Researcher: The target is a VapC family toxin from an Anabaena type II toxin-antitoxin system: MKSEIIIDTSPLVAFIDKSDNFHEWTVEKWKNSRPPLFTCEAVIAESGFLLQNVHGGESAILSLLEAEVIKIPFNLSEEVTVIKQLMQQYQFPCL

The starting nanobody is: QVQLVESGGGLVQAGGSLRLSCTASGRTDSIAAMAWFRQAPGKERDRVSAIYVNFDRPWYHDSVKGRFTISRDNAKNTVYLQMNSLKPEDTAVYYCAASDRHAFFDEEFMDYWGQGTQVTVSS

Computed backbone of the complex, before any changes:
């Protein structure tokens, strides 16, 4: 069965930014995952802000969304476990 | 240093099929994404399909979804584009492209390009 993986700002930024100290480690961790990786609008917005100085950083976020490597859950009844985990991770996440 | 070589283009009747191949050589272990683009006469080059190497997650432009299939043979560093139910509007030069950045498959972020292969679909 597919396991659901939730991603926050730090791993997302590290995945996109090749100069991040944790870039290679993050890439290896993501290789062992099965997309989509779930996230929320707050993480997307924060990641976009942090990646403003990375060439193509904002476009990379959109590309990951377009290809459904990452996904914002919008069906509460089918994705409630993911939503609960995101709320725990960020205290007041994805409001 | 990555070199991309396309093959499989040609002339085909409408409704027919072609399979394009793109083989990567050189430092291929750094490649994160591979994509197909096409450029019809007098048009800008557009995205057709893409695949992330580490996720086996394909993407398709709406105009080809359901007709084209992108796939990858990891052992051969080769990406394929199976094109079915071809239409005259699919006529274009098809380009293979690759990025060693994990999140980029837009044209301006592709790091390597092939020379292109002509696909012509006659009515």
């Amino acid at each position: 069965m597919k396991s659901e993986i939730i991603i926050d700002t730090s791993p997302l930024v590290a995945f996109i930014d090749k100069s991040d100290n944790f870039h290679e480690w993050t890439v290896e961790k993501w290789k062992n995952s099965r997309p989509p990786l779930f996230t929320c609008e707050a993480v997307i917005a924060e990641s976009g802000f942090l990646l403003q100085n990375v060439h193509g950083g904002e476009s990379a976020i959109l590309s990951l969304l377009e290809a459904e490597v990452i996904k914002i859950p919008f069906n509460l009844s089918e994705e409630v476990t993911v939503i609960k985990q995101l709320m725990q991770q960020y205290q007041f996440p994805c409001l | 240093q990555v070199q991309l070589v396309e093959s499989g283009g040609g002339l085909v009747q409408a409704g027919g099929s072609l399979r394009l191949s793109c083989t990567a050589s050189g430092r291929t272990d750094s490649i994160a994404a591979m994509a197909w683009f096409r450029q019809a006469p007098g048009k800008e080059r557009d995205r057709v399909s893409a695949i992330y190497v580490n996720f086996d997650r394909p993407w398709y432009h709406d105009s080809v979804k359901g007709r084209f299939t992108i796939s990858r043979d990891n052992a051969k560093n080769t990406v394929y584009l199976q094109m079915n139910s071809l239409k005259p509007e699919d006529t274009a030069v098809y380009y293979c492209a690759a990025s060693d950045r994990h999140a980029f498959f837009d044209e301006e972020f592709m790091d390597y390009w092939g020379q292109g292969t002509q696909v012509t679909v006659s009515s």

How does it sit?

Modeller: All structures and binding effects here come from computation and are not experimental results. Numbering is sequential along each chain, without an antibody scheme.

The nanobody covers a mostly helical surface. In CDR2, Y52 lies against target L64, A67 and V69, while F55 meets a hydrophobic patch of target F15, W30, P35 and V69. CDR3 follows the target from H55 to A67, and framework R47 forms a salt bridge with target E66. This design is our first reference.

Researcher: What does Y52N+F55Y+R57K do in CDR2?

Modeller: It is predicted to bind far worse, with no reliable placement. Asparagine probably cannot replace the Y52 ring against nonpolar target residues, though any of the mutations could contribute.

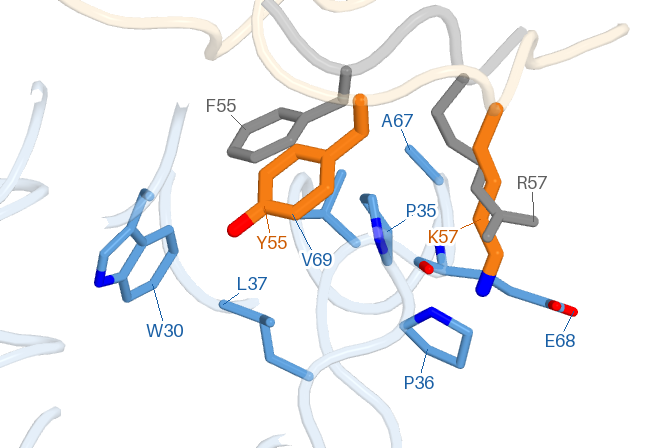
F55Y and R57K overlaid on the earlier pose near target W30, P35 and E68, with old side chains gray, new ones orange and target residues blue. In every panel, a dashed line is a polar contact in that particular model; the text goes by what most predictions agree on, which may be fewer bonds.

Researcher: And N54D+F104G?

Modeller: This pair is expected to help and becomes the reference. Binder position 54 stays against target K31, whose positive charge may favor aspartate. In CDR3, glycine gives up the ring's packing on target G56 and A60, while neighboring F105 gains a backbone hydrogen bond to target S63. Removing bulk may let the loop settle, but neither mutation is isolated.

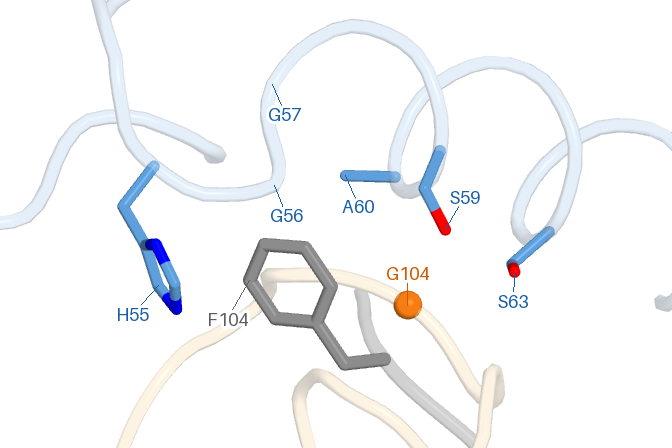
F104G beside target G56, A60 and S63.

Researcher: What about W59L+F109I?

Modeller: Predicted binding is about the same, so the reference stays. Leucine keeps tryptophan's contacts with target E66 and A67, while isoleucine retains target G56 but loses H55 and S59. The contacts don't explain why those losses cost so little.

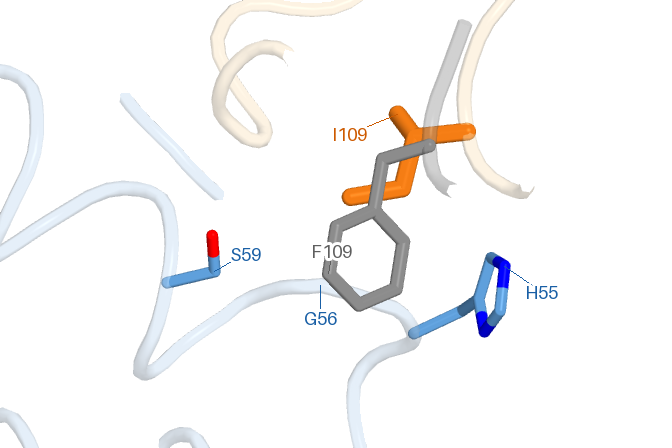
F109I near target H55, G56 and S59.

Researcher: How does F55P+A103R fare?

Modeller: It is predicted to be very harmful, and its pose is uncertain. Proline removes the ring from the target's W30 patch and constrains CDR2. Arginine may also crowd target G56, where a small alanine sat.

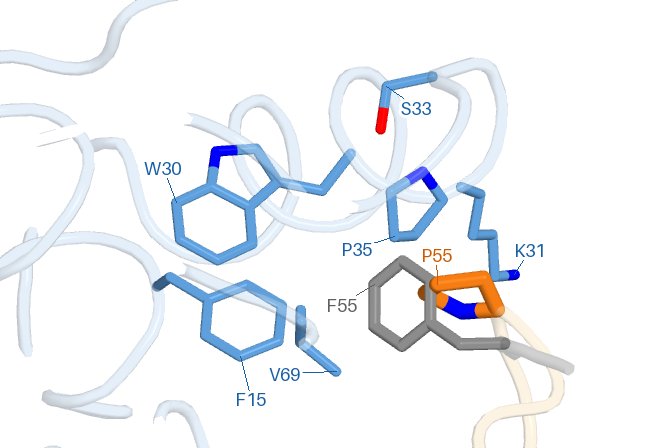
F55P overlaid on the earlier pose near target F15, W30 and P35.

Researcher: What comes of R57S+P58T+D106Y?

Modeller: The design is predicted to bind more tightly, and all three carry forward. In CDR3, D106 hydrogen-bonded to target S59; tyrosine instead lies along target S59, L62 and E66 and hydrogen-bonds to E66. That broader contact plausibly helps, though the CDR2 mutations may share the credit. Serine trades arginine's contacts with target P35 and V69 for A67, and position 58 remains peripheral.

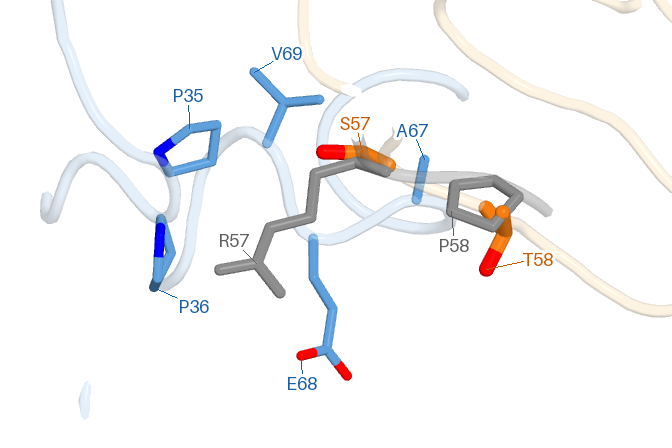
R57S and P58T near target P35, A67 and V69.

Researcher: And F55W+F109Y?

Modeller: This variant is predicted to bind better and becomes the reference. Tryptophan keeps the hydrophobic patch and adds a hydrogen bond to the backbone of target W30, which phenylalanine's side chain cannot make. Y109 covers target H55, G56 and S59 as before. The new bond is a plausible cause, but the mutations come together.

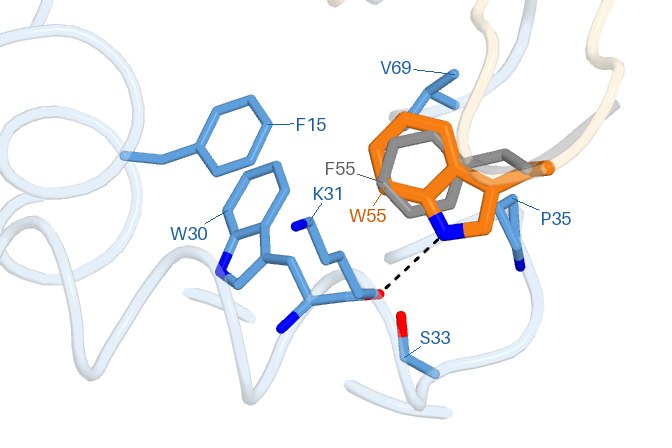
F55W among target F15, W30, P35 and V69.

Researcher: What does S30D+R101E do?

Modeller: It is predicted to be harmless but no improvement, and is not kept. CDR1 position 30 has no lasting target contact either way. E101 reaches target K18, where arginine had no steady partner, but solvent exposure may blunt that attraction.

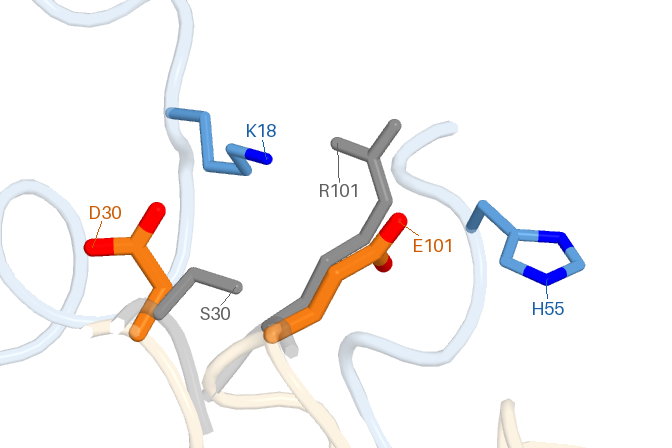
R101E and S30D with target K18 and H55.

Researcher: How about Y52R+T58S?

Modeller: That is expected to hurt badly, and no dependable pose emerges. In the reference, Y52 rests on target S63, L64, A67 and V69 and hydrogen-bonds to the L64 backbone. A charge probably suits this largely nonpolar site poorly, whereas T58 has little contact to lose.

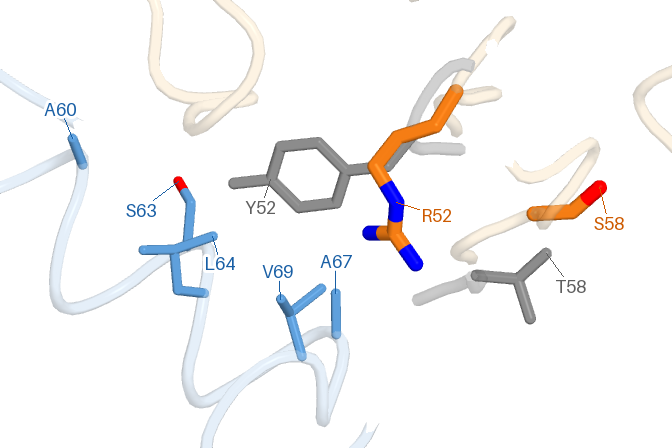
Y52R and T58S near target L64, A67 and V69.

Researcher: And Y52M+G104L?

Modeller: It is predicted to bind much more weakly. Methionine retains target S63 and A67 but loses L64, V69 and the hydrogen bond. Leucine adds packing on target G56, S59 and A60, yet binder F105 loses its bond to target S63, suggesting that the bulk shifts CDR3.

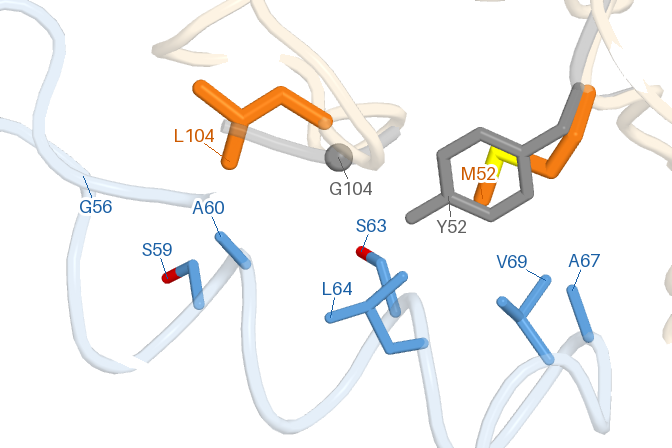
Y52M and G104L along target G56, A60, S63 and A67.

Researcher: What happens with Y52F+D54H+S57E?

Modeller: Predicted binding is far worse. Without the hydroxyl, F52 loses the hydrogen bond to target L64, and its packing there goes too. H54 still meets target K31 but lacks the negative charge, and E57 brings an acid against nonpolar target P35 and V69. Each could contribute.

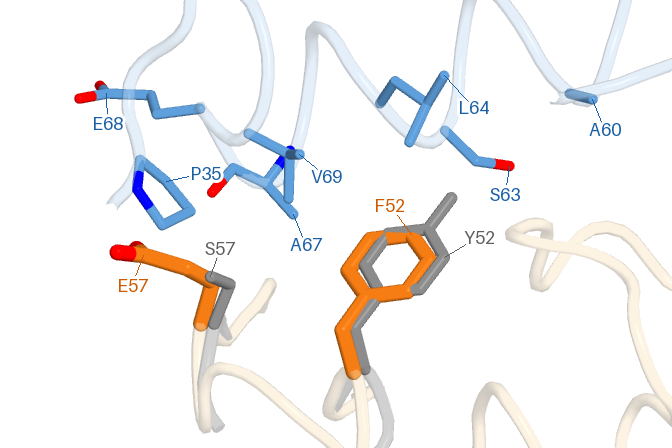
Y52F and S57E near target P35, L64 and V69.

Researcher: What about S57F+G104L+F105I?

Modeller: This round is predicted to be very harmful, leaving no trustworthy pose. Two small residues that only grazed the target become bulky, and the F105 ring against target S63, E66 and A67 is gone. Crowding and lost packing are both plausible.

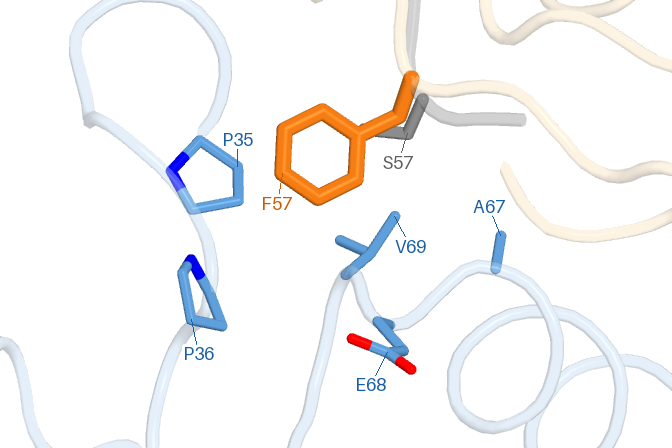
S57F near target P35, A67 and V69.

Researcher: And W59V+G104H?

Modeller: The pair is predicted to bind far more weakly. Valine still touches target E66 and A67. Histidine gains a hydrogen bond to the target G56 backbone, but binder Y106 loses both its packing and its bond with target E66. Filling position 104 may again cost better contacts nearby.

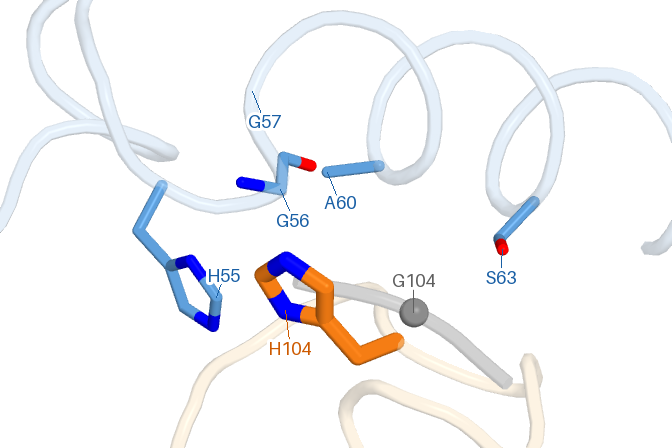
G104H beside target G56, A60 and S63.

Researcher: How does Y52G+W59Y fare?

Modeller: It is expected to hurt greatly, and the new contacts cannot be assigned. Position 59 stays aromatic, so the likelier cause is glycine removing the whole side chain that met target L64 and V69.

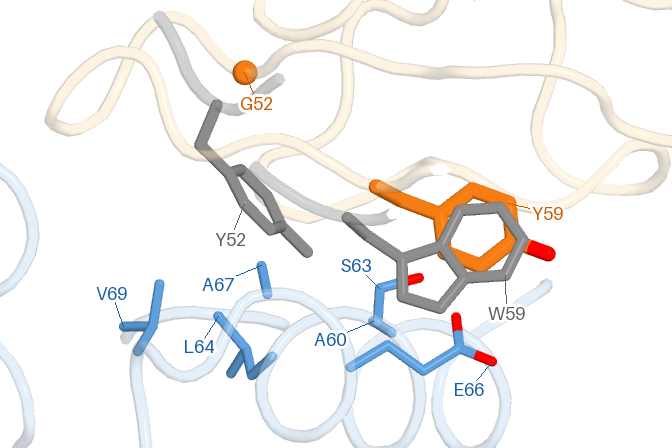
Y52G and W59Y near target L64, E66 and A67.

Researcher: What does W55F+F105L do?

Modeller: It is predicted to bind much worse. F55 keeps the hydrophobic patch but loses the bond to target W30. L105 preserves the backbone bond to target S63 yet no longer reaches E66 or A67, suggesting that the ring's breadth matters.

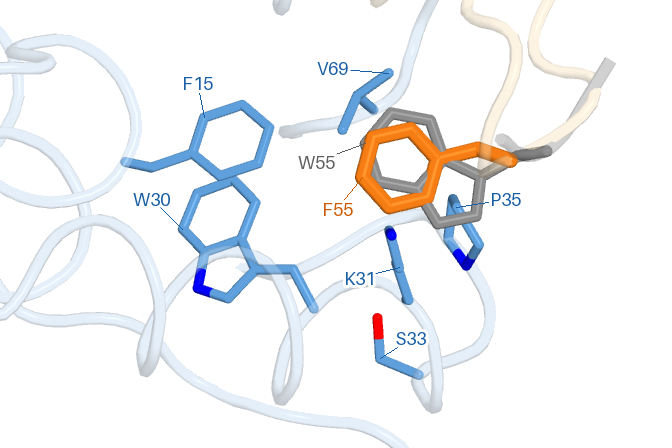
W55F among target F15, W30 and P35.

Researcher: And W55F+S57R?

Modeller: This is predicted to bind more weakly. Arginine hydrogen-bonds to the target P35 backbone and packs where serine only brushed, but the bond to target W30 is lost again. The drop is smaller than in the previous round, so either F105L added harm there or arginine partly compensates here.

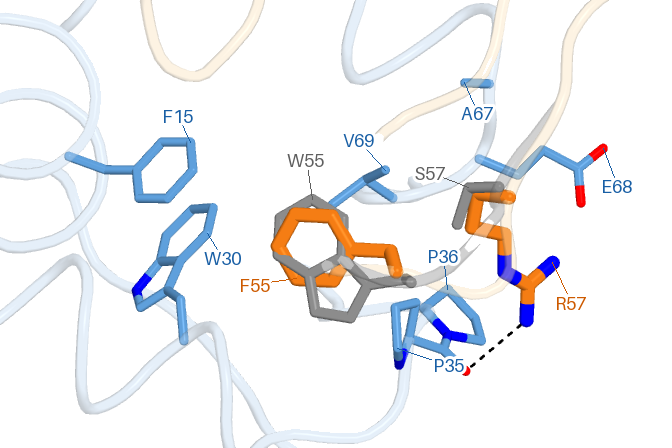
W55F and S57R near target W30, P35 and A67.

Researcher: What about Y52I+Y106L?

Modeller: It is predicted to be very harmful. Isoleucine keeps only target L64 and A67, and leucine only target S59. Both tyrosine hydrogen bonds vanish, so hydrophobicity alone seems insufficient.

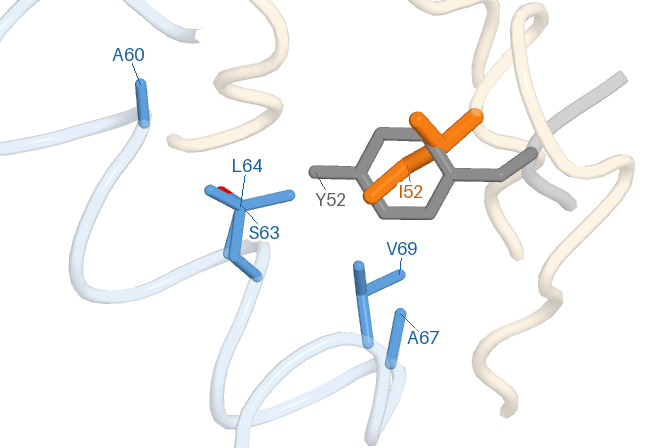
Y52I near target S63, L64, A67 and V69.

Researcher: And Y52I+W55Y?

Modeller: The variant is predicted to bind far worse. Y55 preserves tryptophan's packing partners and the bond to target W30, while I52 loses target S63 and L64, hydrogen bond included. That points toward position 52, and new hydrogen bonds to target K18 and H55 apparently cannot compensate.

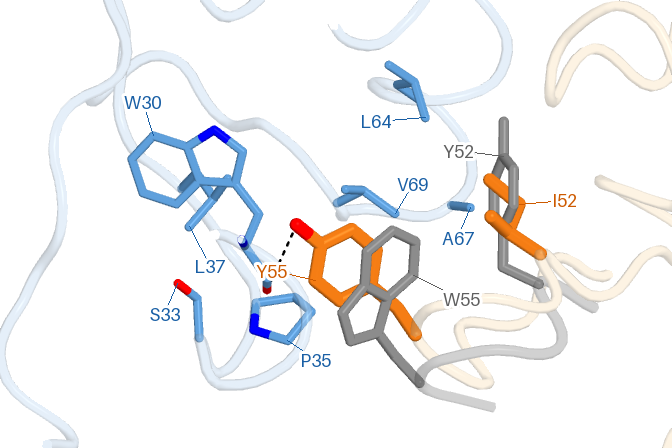
W55Y and Y52I near target W30, P35 and L64.

Researcher: How does D54E+T58R fare?

Modeller: It is expected to hurt. Glutamate meets target K31 as aspartate did, and arginine, like threonine, only skims target E66 and A67. The contacts leave this loss unexplained.

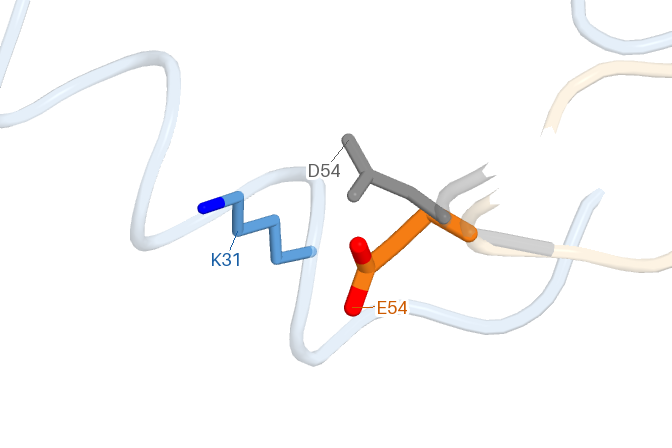
D54E beside target K31.

Researcher: Which design comes out best, and what does this target want?

Modeller: The best carries N54D+F55W+R57S+P58T+F104G+D106Y+F109Y and is predicted to bind far more tightly than the start: QVQLVESGGGLVQAGGSLRLSCTASGRTDSIAAMAWFRQAPGKERDRVSAIYVDWDSTWYHDSVKGRFTISRDNAKNTVYLQMNSLKPEDTAVYYCAASDRHAGFYEEYMDYWGQGTQVTVSS

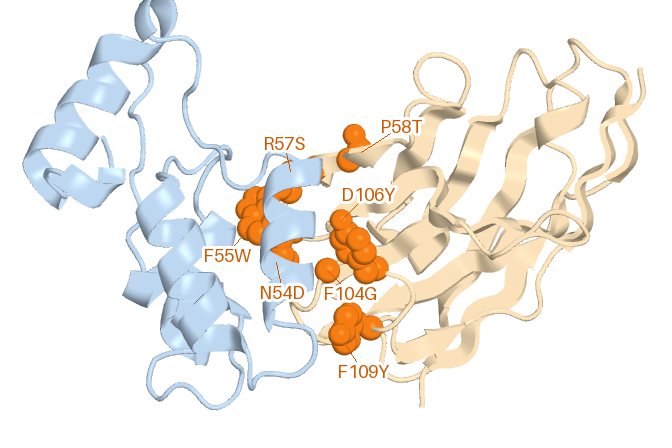
The final complex, with the target pale blue, the binder pale orange and side chains that differ from the start as orange spheres.

Modeller: The predictions favor aromatic side chains that both pack and hydrogen-bond: binder Y52 at target L64, W55 in the target's W30 patch, and Y106 at target E66. Binder F105 and Y109 extend the aromatic cover, while binder R47 and D54 face opposite charges on target E66 and K31. Glycine is favored at binder position 104, probably because it lets its neighbors seat. Binder positions 59 and 109 appear to tolerate leucine and isoleucine, respectively.

The predictions argue against replacing binder Y52, adding bulk at 104, losing the hydrogen-bond donor at 55, or swapping the rings at 105 and 106 for aliphatic chains. Since every round combines mutations, these preferences for single positions remain inferences.